# Editing an antibody Fv against a Phycisphaerales Hpt domain

The target was an Hpt domain-containing protein from Phycisphaerales, possibly one domain of a longer chain. The site was a helical surface mixing acidic, polar and hydrophobic residues.

Target sequence: MSACAIVRGQRGERAMSKQNVNGEPIHSLFADDPEMHELISYFVQELPDRARTVAELWRERNLEDLQRMAHQLKGACGGYGFTPVGVAAERLEDSLKSEADIDAIGEQVTQLIDLCRRVAA

Starting Fv: VH: QVQLVQSGAEVKKPGASVKVSCRASGYNLANYGDSWVRQAPGQGLEWMGWIEIYDGETDYSQKLQGRVTMTTDTSTNTVYMELRTLQSDDTAVYYCARSIMVRFGGIIIPVIFVWGQGTTVTVSS VL: DVVMTQSPLSLPVTLGQPASISCRSSQSVLYDEDNTFLNWFQQGPGQSPRRLIYKASDRDSGVPDRFSGSGSGTDFTLKISRVEAEDVGVYYCMQTLHSPSTFGGGTKVEIK

Structure prediction before any mutation:
Amino acid sequence: MSACAIVRGQRGERAMSKQNVNGEPIHSLFADDPEMHELISYFVQELPDRARTVAELWRERNLEDLQRMAHQLKGACGGYGFTPVGVAAERLEDSLKSEADIDAIGEQVTQLIDLCRRVAA
Amino acid sequence: QVQLVQSGAEVKKPGASVKVSCRASGYNLANYGDSWVRQAPGQGLEWMGWIEIYDGETDYSQKLQGRVTMTTDTSTNTVYMELRTLQSDDTAVYYCARSIMVRFGGIIIPVIFVWGQGTTVTVSS
Amino acid sequence: DVVMTQSPLSLPVTLGQPASISCRSSQSVLYDEDNTFLNWFQQGPGQSPRRLIYKASDRDSGVPDRFSGSGSGTDFTLKISRVEAEDVGVYYCMQTLHSPSTFGGGTKVEIK
């Protein structure tokens, strides 16, 4: 097992379990930074379209493009301070790279989309 | 905080080309690009085009189409703007301007938020 | 192309007095109720431009609160409540919703 698996498991499990039941809004770690306000505002508005694209790629079983989208979401969510979404995207990307079980990938796609819907400025 | 540093002033003859570099310091997010704007002596600001850093996608003003090329070097966080077949009326200060590339409804909308120091290009015979 | 028309072209002001600059676009630059792609820039003498206002009314970080933007759709105003010596320069509006992006012709603010 690589050192990355430990970091991913620790990050993903803790972030998700703390936000799971009530679908509470997910706010950026940088929500109080005036220099990030504009960037966060645009990203929050773009995110539903990205989630829709993830859903479409999964429905089509286009795993190659799904991996690319997961990679892009991981970077963007990390940069804008939406850690739970970034962790979910990383988990999906890692599963796609390792050719994980298709049922696990489907569950991770559903979770990623659900988290994207909860993102708020 | 993004800071943009441009290459130094250039003096060129008509028919030559100029390539202006713009290097960013600070973190690059996936949704950034650079807009290029020029200002002739005593004149207002003229949009030249933009390049999206992540994908390399470009949009050039119709006036400059065919003469301008923008490229990126992500390893050095640098964007280049090349203007070919220079004429005397290309004498201007050339600015790079970091832009947030907003993606709404399949459209890319640039929003300029920080400007480089400018590069003076003088075209004289 | 969307034409951005600024007025006045030259605006001499007295220190401490208000100033107002108009910008009108030939087409709406409203994308939706949360997004108007109209920006204001200030260019001091011998300097590069800096952004003052985005989304027609939102002040950029570090911009003094004496600057305010307002307007919707096609008619926009930049106001300086009390002009200071450092406010001299040329002010530009810019729209980026429609390609190509276009600037207003500029308004030169100077102390009389």
């Amino acid at each position: 097992m690589s050192a990355c698996a430990i970091v991913r498991g620790q990050r993903g499990e803790r972030a998700m379990s703390k936000q799971n039941v009530n679908g509470e809004p997910i706010h950026s770690l940088f929500a109080d930074d005036p220099e990030m306000h504009e960037l966060i505002s645009y990203f929050v508005q773009e995110l539903p379209d990205r989630a829709r694209t993830v859903a479409e790629l999964w429905r089509e079983r286009n795993l190659e493009d799904l991996q690319r989208m997961a990679h892009q979401l991981k970077g963007a969510c990390g940069g804008y301070g939406f850690t739970p979404v970034g962790v979910a995207a990383e988990r999906l990307e890692d599963s796609l790279k390792s050719e994980a079980d298709i049922d696990a990938i489907g569950e991770q796609v559903t979770q990623l989309i659900d988290l994207c819907r909860r993102v708020a400025a | 905080q993004v800071q943009l540093v441009q290459s130094g002033a250039e003096v060129k003859k008509p028919g030559a080309s100029v390539k202006v570099s713009c290097r960013a310091s600070g973190y690059n997010l996936a949704n950034y690009g650079d807009s290029w704007v020029r200002q002739a002596p005593g004149q207002g600001l003229e949009w030249m085009g933009w390049i999206e850093i992540y994908d390399g996608e470009t949009d050039y003003s119709q006036k400059l189409q065919g003469r301008v090329t923008m490229t990126t070097d992500t390893s050095t966080n640098t964007v280049y703007m090349e203007l070919r077949t220079l004429q005397s009326d290309d004498t201007a200060v050339y600015y790079c301007a970091r832009s947030i590339m907003v993606r709404f409804g399949g459209i890319i909308i640039p929003v300029i938020f920080v400007w480089g120091q400018g590069t003076t290009v003088t075209v004289s015979s | 192309d969307v034409v951005m028309t600024q007025s006045p072209l030259s605006l001499p002001v007295t220190l401490g007095q208000p100033a107002s600059i108009s910008c009108r676009s030939s087409q709406s630059v409203l994308y939706d109720e949360d997004n108007t792609f109209l920006n204001w820039f200030q260019q001091g003498p011998g300097q590069s431009p800096r952004r003052l206002i985005y989304k027609a009314s939102d002040r950029d970080s570090g911009v003094p609160d004496r600057f305010s933007g307002s307007g919707s759709g096609t008619d926009f105003t930049l106001k300086i409540s009390r002009v200071e010596a450092e406010d001299v320069g040329v002010y530009y509006c810019m729209q980026t919703l429609h390609s190509p992006s276009t600037f207003g012709g500029g308004t030169k603010v100077e102390i009389k």

All structures and binding changes here were computational predictions, not experimental observations. HC and LC mark the binder's heavy and light chains, each numbered sequentially, and residues without a chain label belong to the target. Each variant was built on and compared with the incumbent, the best design so far.

## HC N31L, Y32F, D34M and F113Q

Four changes were made: HC N31L, Y32F and D34M in CDR-H1, and HC F113Q in CDR-H3. The predicted outcome was an improvement in binding.

HC L31 traded a hydrogen bond to Y80 for packing against G79 and Y80, a patch that plausibly suited a nonpolar side chain. HC F32 still lay against L39, HC M34 stayed off the target, and HC Q113 added a hydrogen bond to E38. The binder also repositioned, bringing HC Y54 onto G75 and HC V111 onto Y42. No edit could be credited alone, and all four entered the incumbent.

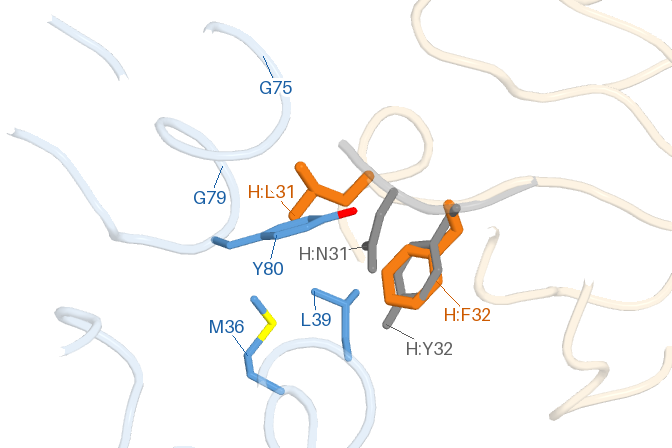
HC N31L and Y32F near M36, L39, G79 and Y80, with the old binder overlaid on the new pose (old side chains gray, new orange, target blue). Dashes in these pictures mark polar contacts in a single prediction; the text goes by what most predictions agree on, which may be fewer bonds.

## HC D55S, F104Y and Q113Y

When introduced together, HC D55S (CDR-H2), F104Y and Q113Y (CDR-H3) severely impaired predicted binding.

In the incumbent, HC D55 hydrogen-bonded to Q72, HC F104 rested on Q45 and E46, and HC Q113 bonded to E38. The variant could not be placed reliably, so its contacts were unknown.

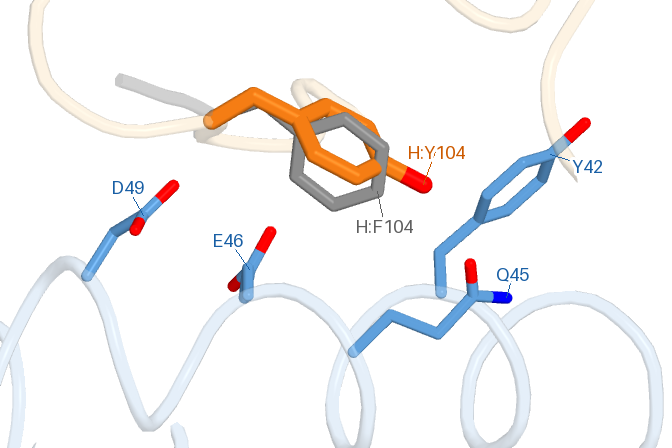
HC F104Y near Y42, Q45, E46 and D49, with the variant overlaid on the earlier pose.

## HC Y54S and F104R, LC Y54H

The HC Y54S, HC F104R and LC Y54H changes seemed to do little to modelled binding.

HC S54, in CDR-H2, lost the tyrosine's contacts with H71 and G75. HC R104 kept the packing against Q45 and E46 and added hydrogen bonds to Q45 and the Y42 backbone, while framework LC H54 remained against E38. Gains and losses may have cancelled in the altered pose. The incumbent stayed.

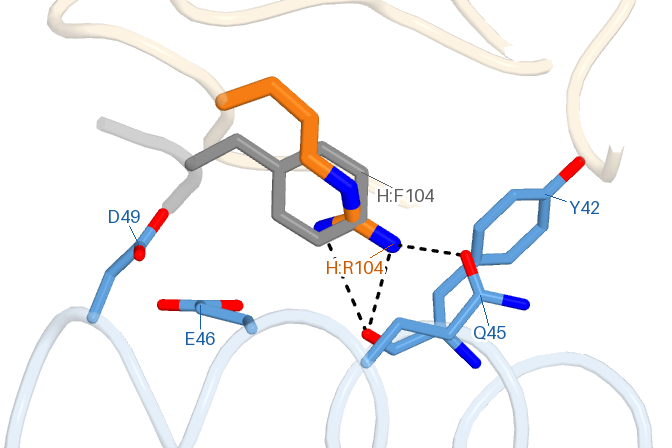
HC F104R beside Y42, Q45, E46 and D49.

## HC Y54G and V102I, LC T96S

With HC Y54G, HC V102I and LC T96S, the binder was predicted to grip the target worse.

Glycine left H71 and G75 uncovered. HC I102, in CDR-H3, met Y42 as valine had, but neighboring HC R103 lost its backbone hydrogen bond to E46. LC position 96, in CDR-L3, stayed clear of the target. Nothing new appeared to offset the losses, and the edits were dropped.

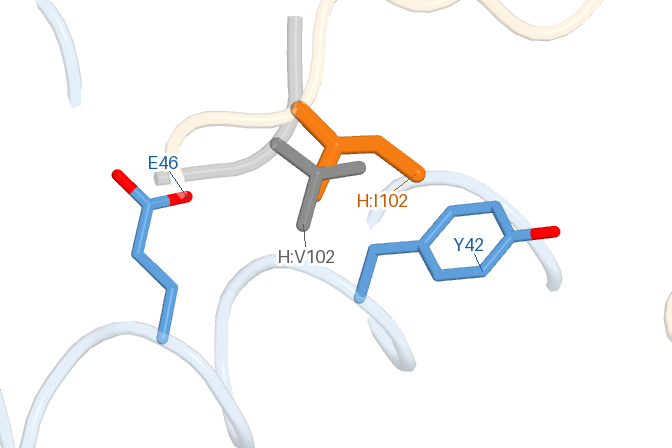
HC V102I beside Y42 and E46.

## HC F32K and R103K, LC D34N

The changes were HC F32K, HC R103K and LC D34N. The computed outcome was a decline in binding.

HC K32 left L39, probably because a charged side chain was a poor partner for leucine. HC K103 lost both the backbone bond to E46 and the arginine's contact with like-charged R50. LC position 34, in CDR-L1, still only grazed Q45. The binder moved, and the incumbent was kept.

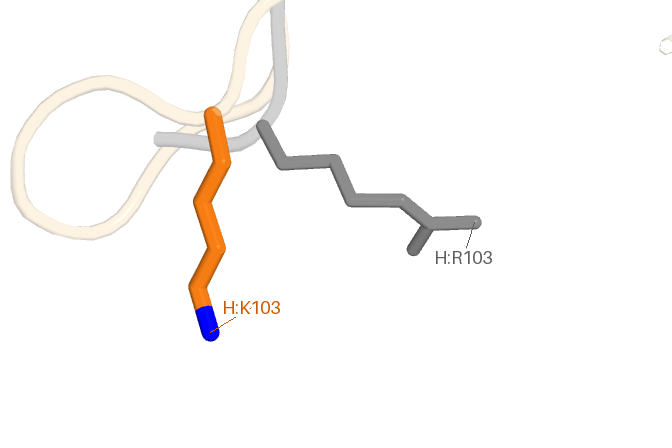
HC R103K, with the old binder overlaid on the new pose and no target residue near enough to draw.

## LC D34E, Y54F and D60A

When introduced into the binder, LC D34E, Y54F and D60A improved predicted binding.

Local contacts explained little: LC E34 still grazed Q45, LC F54 still leaned on E38, and position 60 in CDR-L2 remained out of contact. Removing an aspartate may have eased repulsion from this acidic site. HC R98, in CDR-H3, gained a salt bridge to E35, although that bridge had also formed in two discarded variants. This became the incumbent.

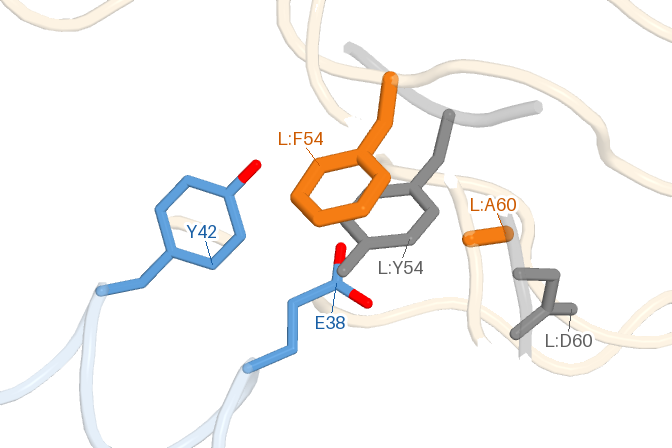
LC Y54F and D60A, shown with E38 and Y42.

## HC Y27R, R103V and F104T

The HC Y27R, R103V and F104T changes seemed to hurt badly in the prediction.

HC R27, in CDR-H1, lost a faint contact with E35. HC V103 merely brushed E46 and R50, without the backbone bond, and HC T104 was perhaps too short to reach Q45 and E46. As the binder shifted, CDR-H2 let go of H71, Q72 and G75. The variant was discarded.

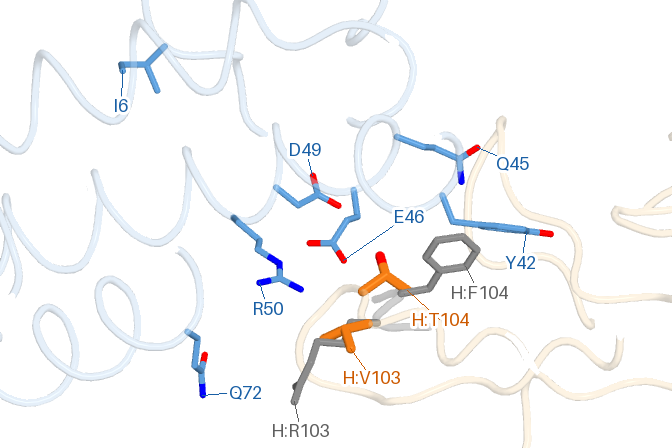
HC R103V and F104T, shown with Y42, Q45, E46, D49 and R50.

## HC Y27Q, Y54F and R98P

With HC Y27Q, Y54F and R98P, the modelled grip on the target was far worse.

HC Q27 no longer reached E35, and HC F54 only skimmed H71 and Q72. Proline removed the E35 salt bridge and may have distorted the base of CDR-H3, since HC I100 also left E38 and Y42 as the pose changed. The incumbent held.

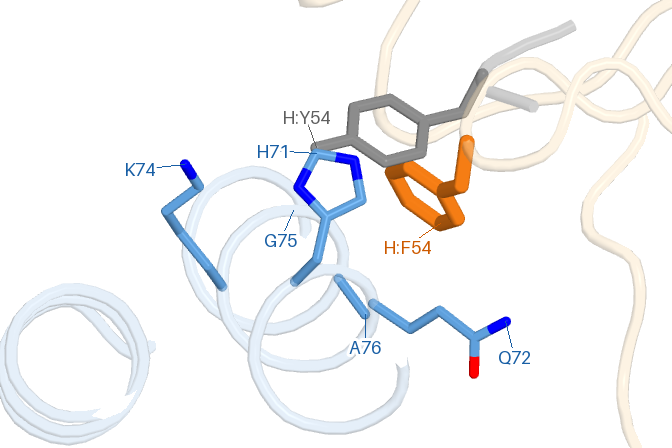
HC Y54F near H71, Q72, K74 and G75.

## HC L31I, I100A and G106N, LC F37Y

The binder received HC L31I, I100A and G106N, and LC F37Y. The predicted outcome was a steep decline.

HC I31 preserved contacts with M36, G79 and Y80, and HC N106 in CDR-H3 made none. HC I100 had spanned E38, L39 and Y42, whereas alanine scarcely reached the latter two. LC Y37, in CDR-L1, lost Y42 as well. Thinner packing around that ring was a likely cost, and no edit was kept.

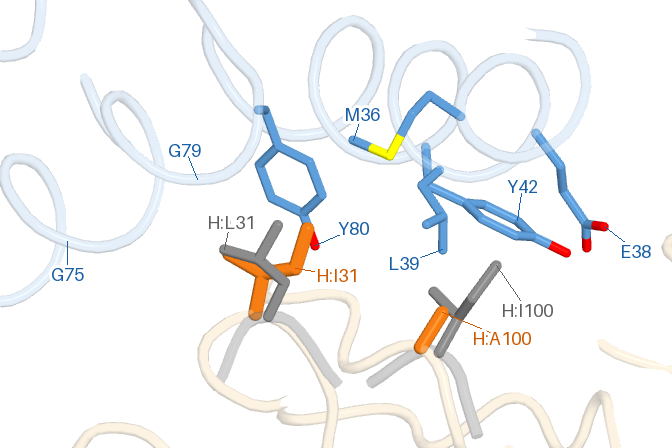
HC L31I and I100A among M36, E38, L39, Y42, G79 and Y80.

## HC E57Y, R98H and G106P

When combined, HC E57Y (CDR-H2), R98H and G106P sharply impaired computed binding.

No dependable pose emerged. Of the original residues, only HC R98 had engaged the target. Shorter, mostly neutral histidine would probably pair poorly with E35, and proline may have constrained the loop. The incumbent remained.

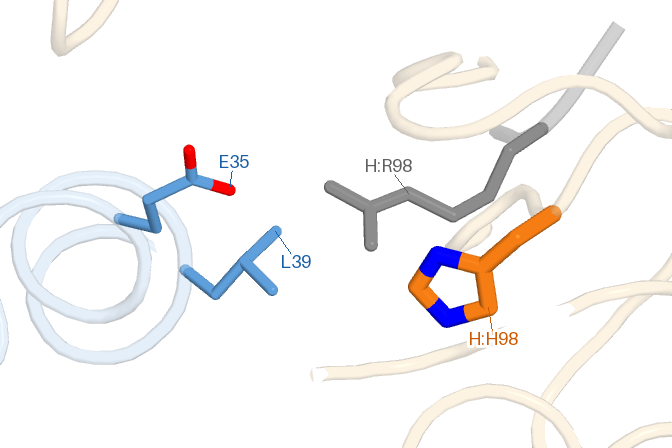
HC R98H near E35 and L39.

## HC G26L, Y27F, D55K and G106Y

The HC G26L, Y27F, D55K and G106Y changes seemed to hurt predicted binding greatly.

None of the new residues held the target. The two CDR-H1 positions lost their slight contact with E35, and HC K55 gave up the Q72 hydrogen bond, which lysine could not accept as aspartate could. The displaced binder also lost HC Y54's packing and HC R103's backbone bond. The set was rejected.

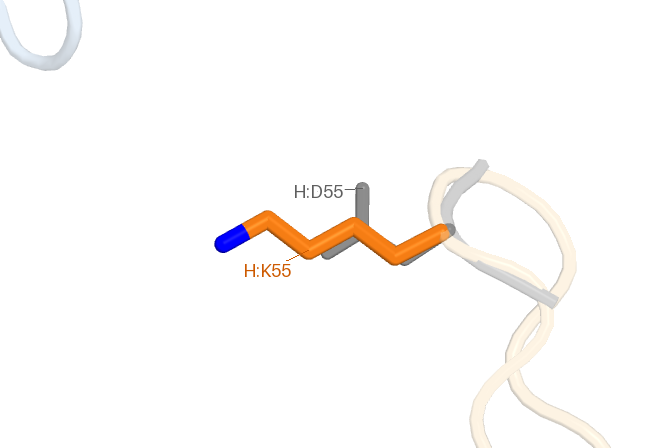
HC D55K, with the old binder overlaid on the new pose and no target residue within drawing range.

## HC L31I, F32L, F104L and Q113N

With HC L31I, F32L, F104L and Q113N, the binder was expected to grip far worse.

In a shifted pose, HC I31 exchanged M36 for A76, and HC L32 moved from L39 to Y80. HC L104 only grazed Q45, while HC N113 lost the E38 hydrogen bond. Shorter side chains probably cost reach, and the incumbent stayed.

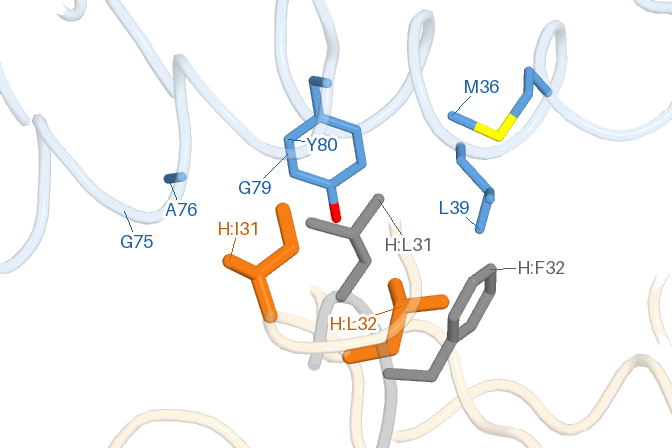
HC L31I and F32L near M36, L39, A76, G79 and Y80.

## HC V102I and F104M, LC E34D

The edits were HC V102I, HC F104M and LC E34D. The modelled outcome was a decline in binding.

All three positions kept their partners: Y42 for HC I102, Q45 and E46 for HC M104, and marginally Q45 for LC D34. LC F37 lost Y42, while the HC G105 backbone gained a hydrogen bond to D49. These contacts did not clearly explain the result. The edits were dropped.

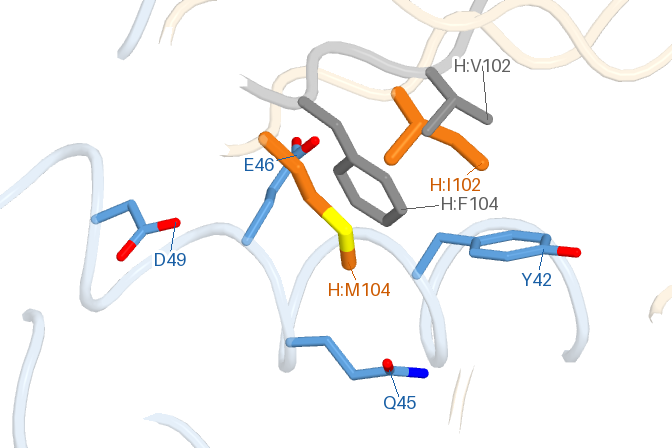
HC F104M and V102I beside Y42, Q45, E46 and D49.

## HC L31F, D55T and G106L

When introduced into the binder, HC L31F, D55T and G106L impaired predicted binding.

HC F31 kept G79 but lost M36 and Y80, suggesting that the rigid ring fitted less well than leucine. HC T55 lost the Q72 bond, and HC L106 added no contact. The incumbent was retained.

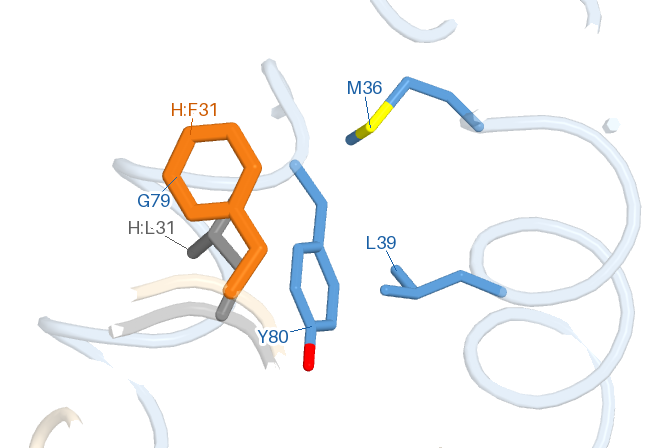
HC L31F near M36, L39, G79 and Y80.

## The final design and the target's preferences

The best design carried HC N31L, Y32F, D34M and F113Q with LC D34E, Y54F and D60A. It was predicted to bind far better than the starting Fv, with moderate confidence in the interface.

Final Fv: VH: QVQLVQSGAEVKKPGASVKVSCRASGYNLALFGMSWVRQAPGQGLEWMGWIEIYDGETDYSQKLQGRVTMTTDTSTNTVYMELRTLQSDDTAVYYCARSIMVRFGGIIIPVIQVWGQGTTVTVSS VL: DVVMTQSPLSLPVTLGQPASISCRSSQSVLYDEENTFLNWFQQGPGQSPRRLIFKASDRASGVPDRFSGSGSGTDFTLKISRVEAEDVGVYYCMQTLHSPSTFGGGTKVEIK

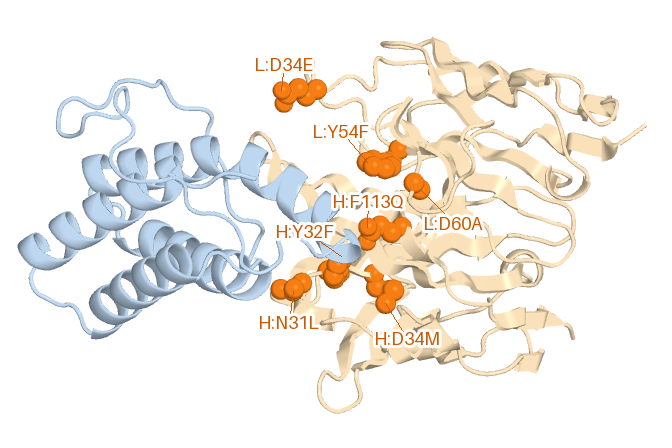
The final complex, with the target pale blue, the binder pale orange and side chains differing from the start as orange spheres.

Because edits always came in groups, preferences at single positions remained inferences. The predictions favored a hydrophobic center: HC L31 against M36, G79 and Y80, HC F32 against L39, and HC I100, V102, V111 and LC F37 around Y42. They also favored large side chains at HC 54, tyrosine over H71 and G75, and at HC 104, phenylalanine or possibly arginine along Q45 and E46.

Around that center, the predictions favored complementary polar partners: HC R98 for E35, HC Q113 and LC R51 for E38, HC D55 for Q72, LC N35 for Q45, and the HC R103 backbone for E46. They argued against shrinking HC I100 or F104, putting charge at HC 32, enlarging HC V102, and replacing HC D55, R98, R103 or G106.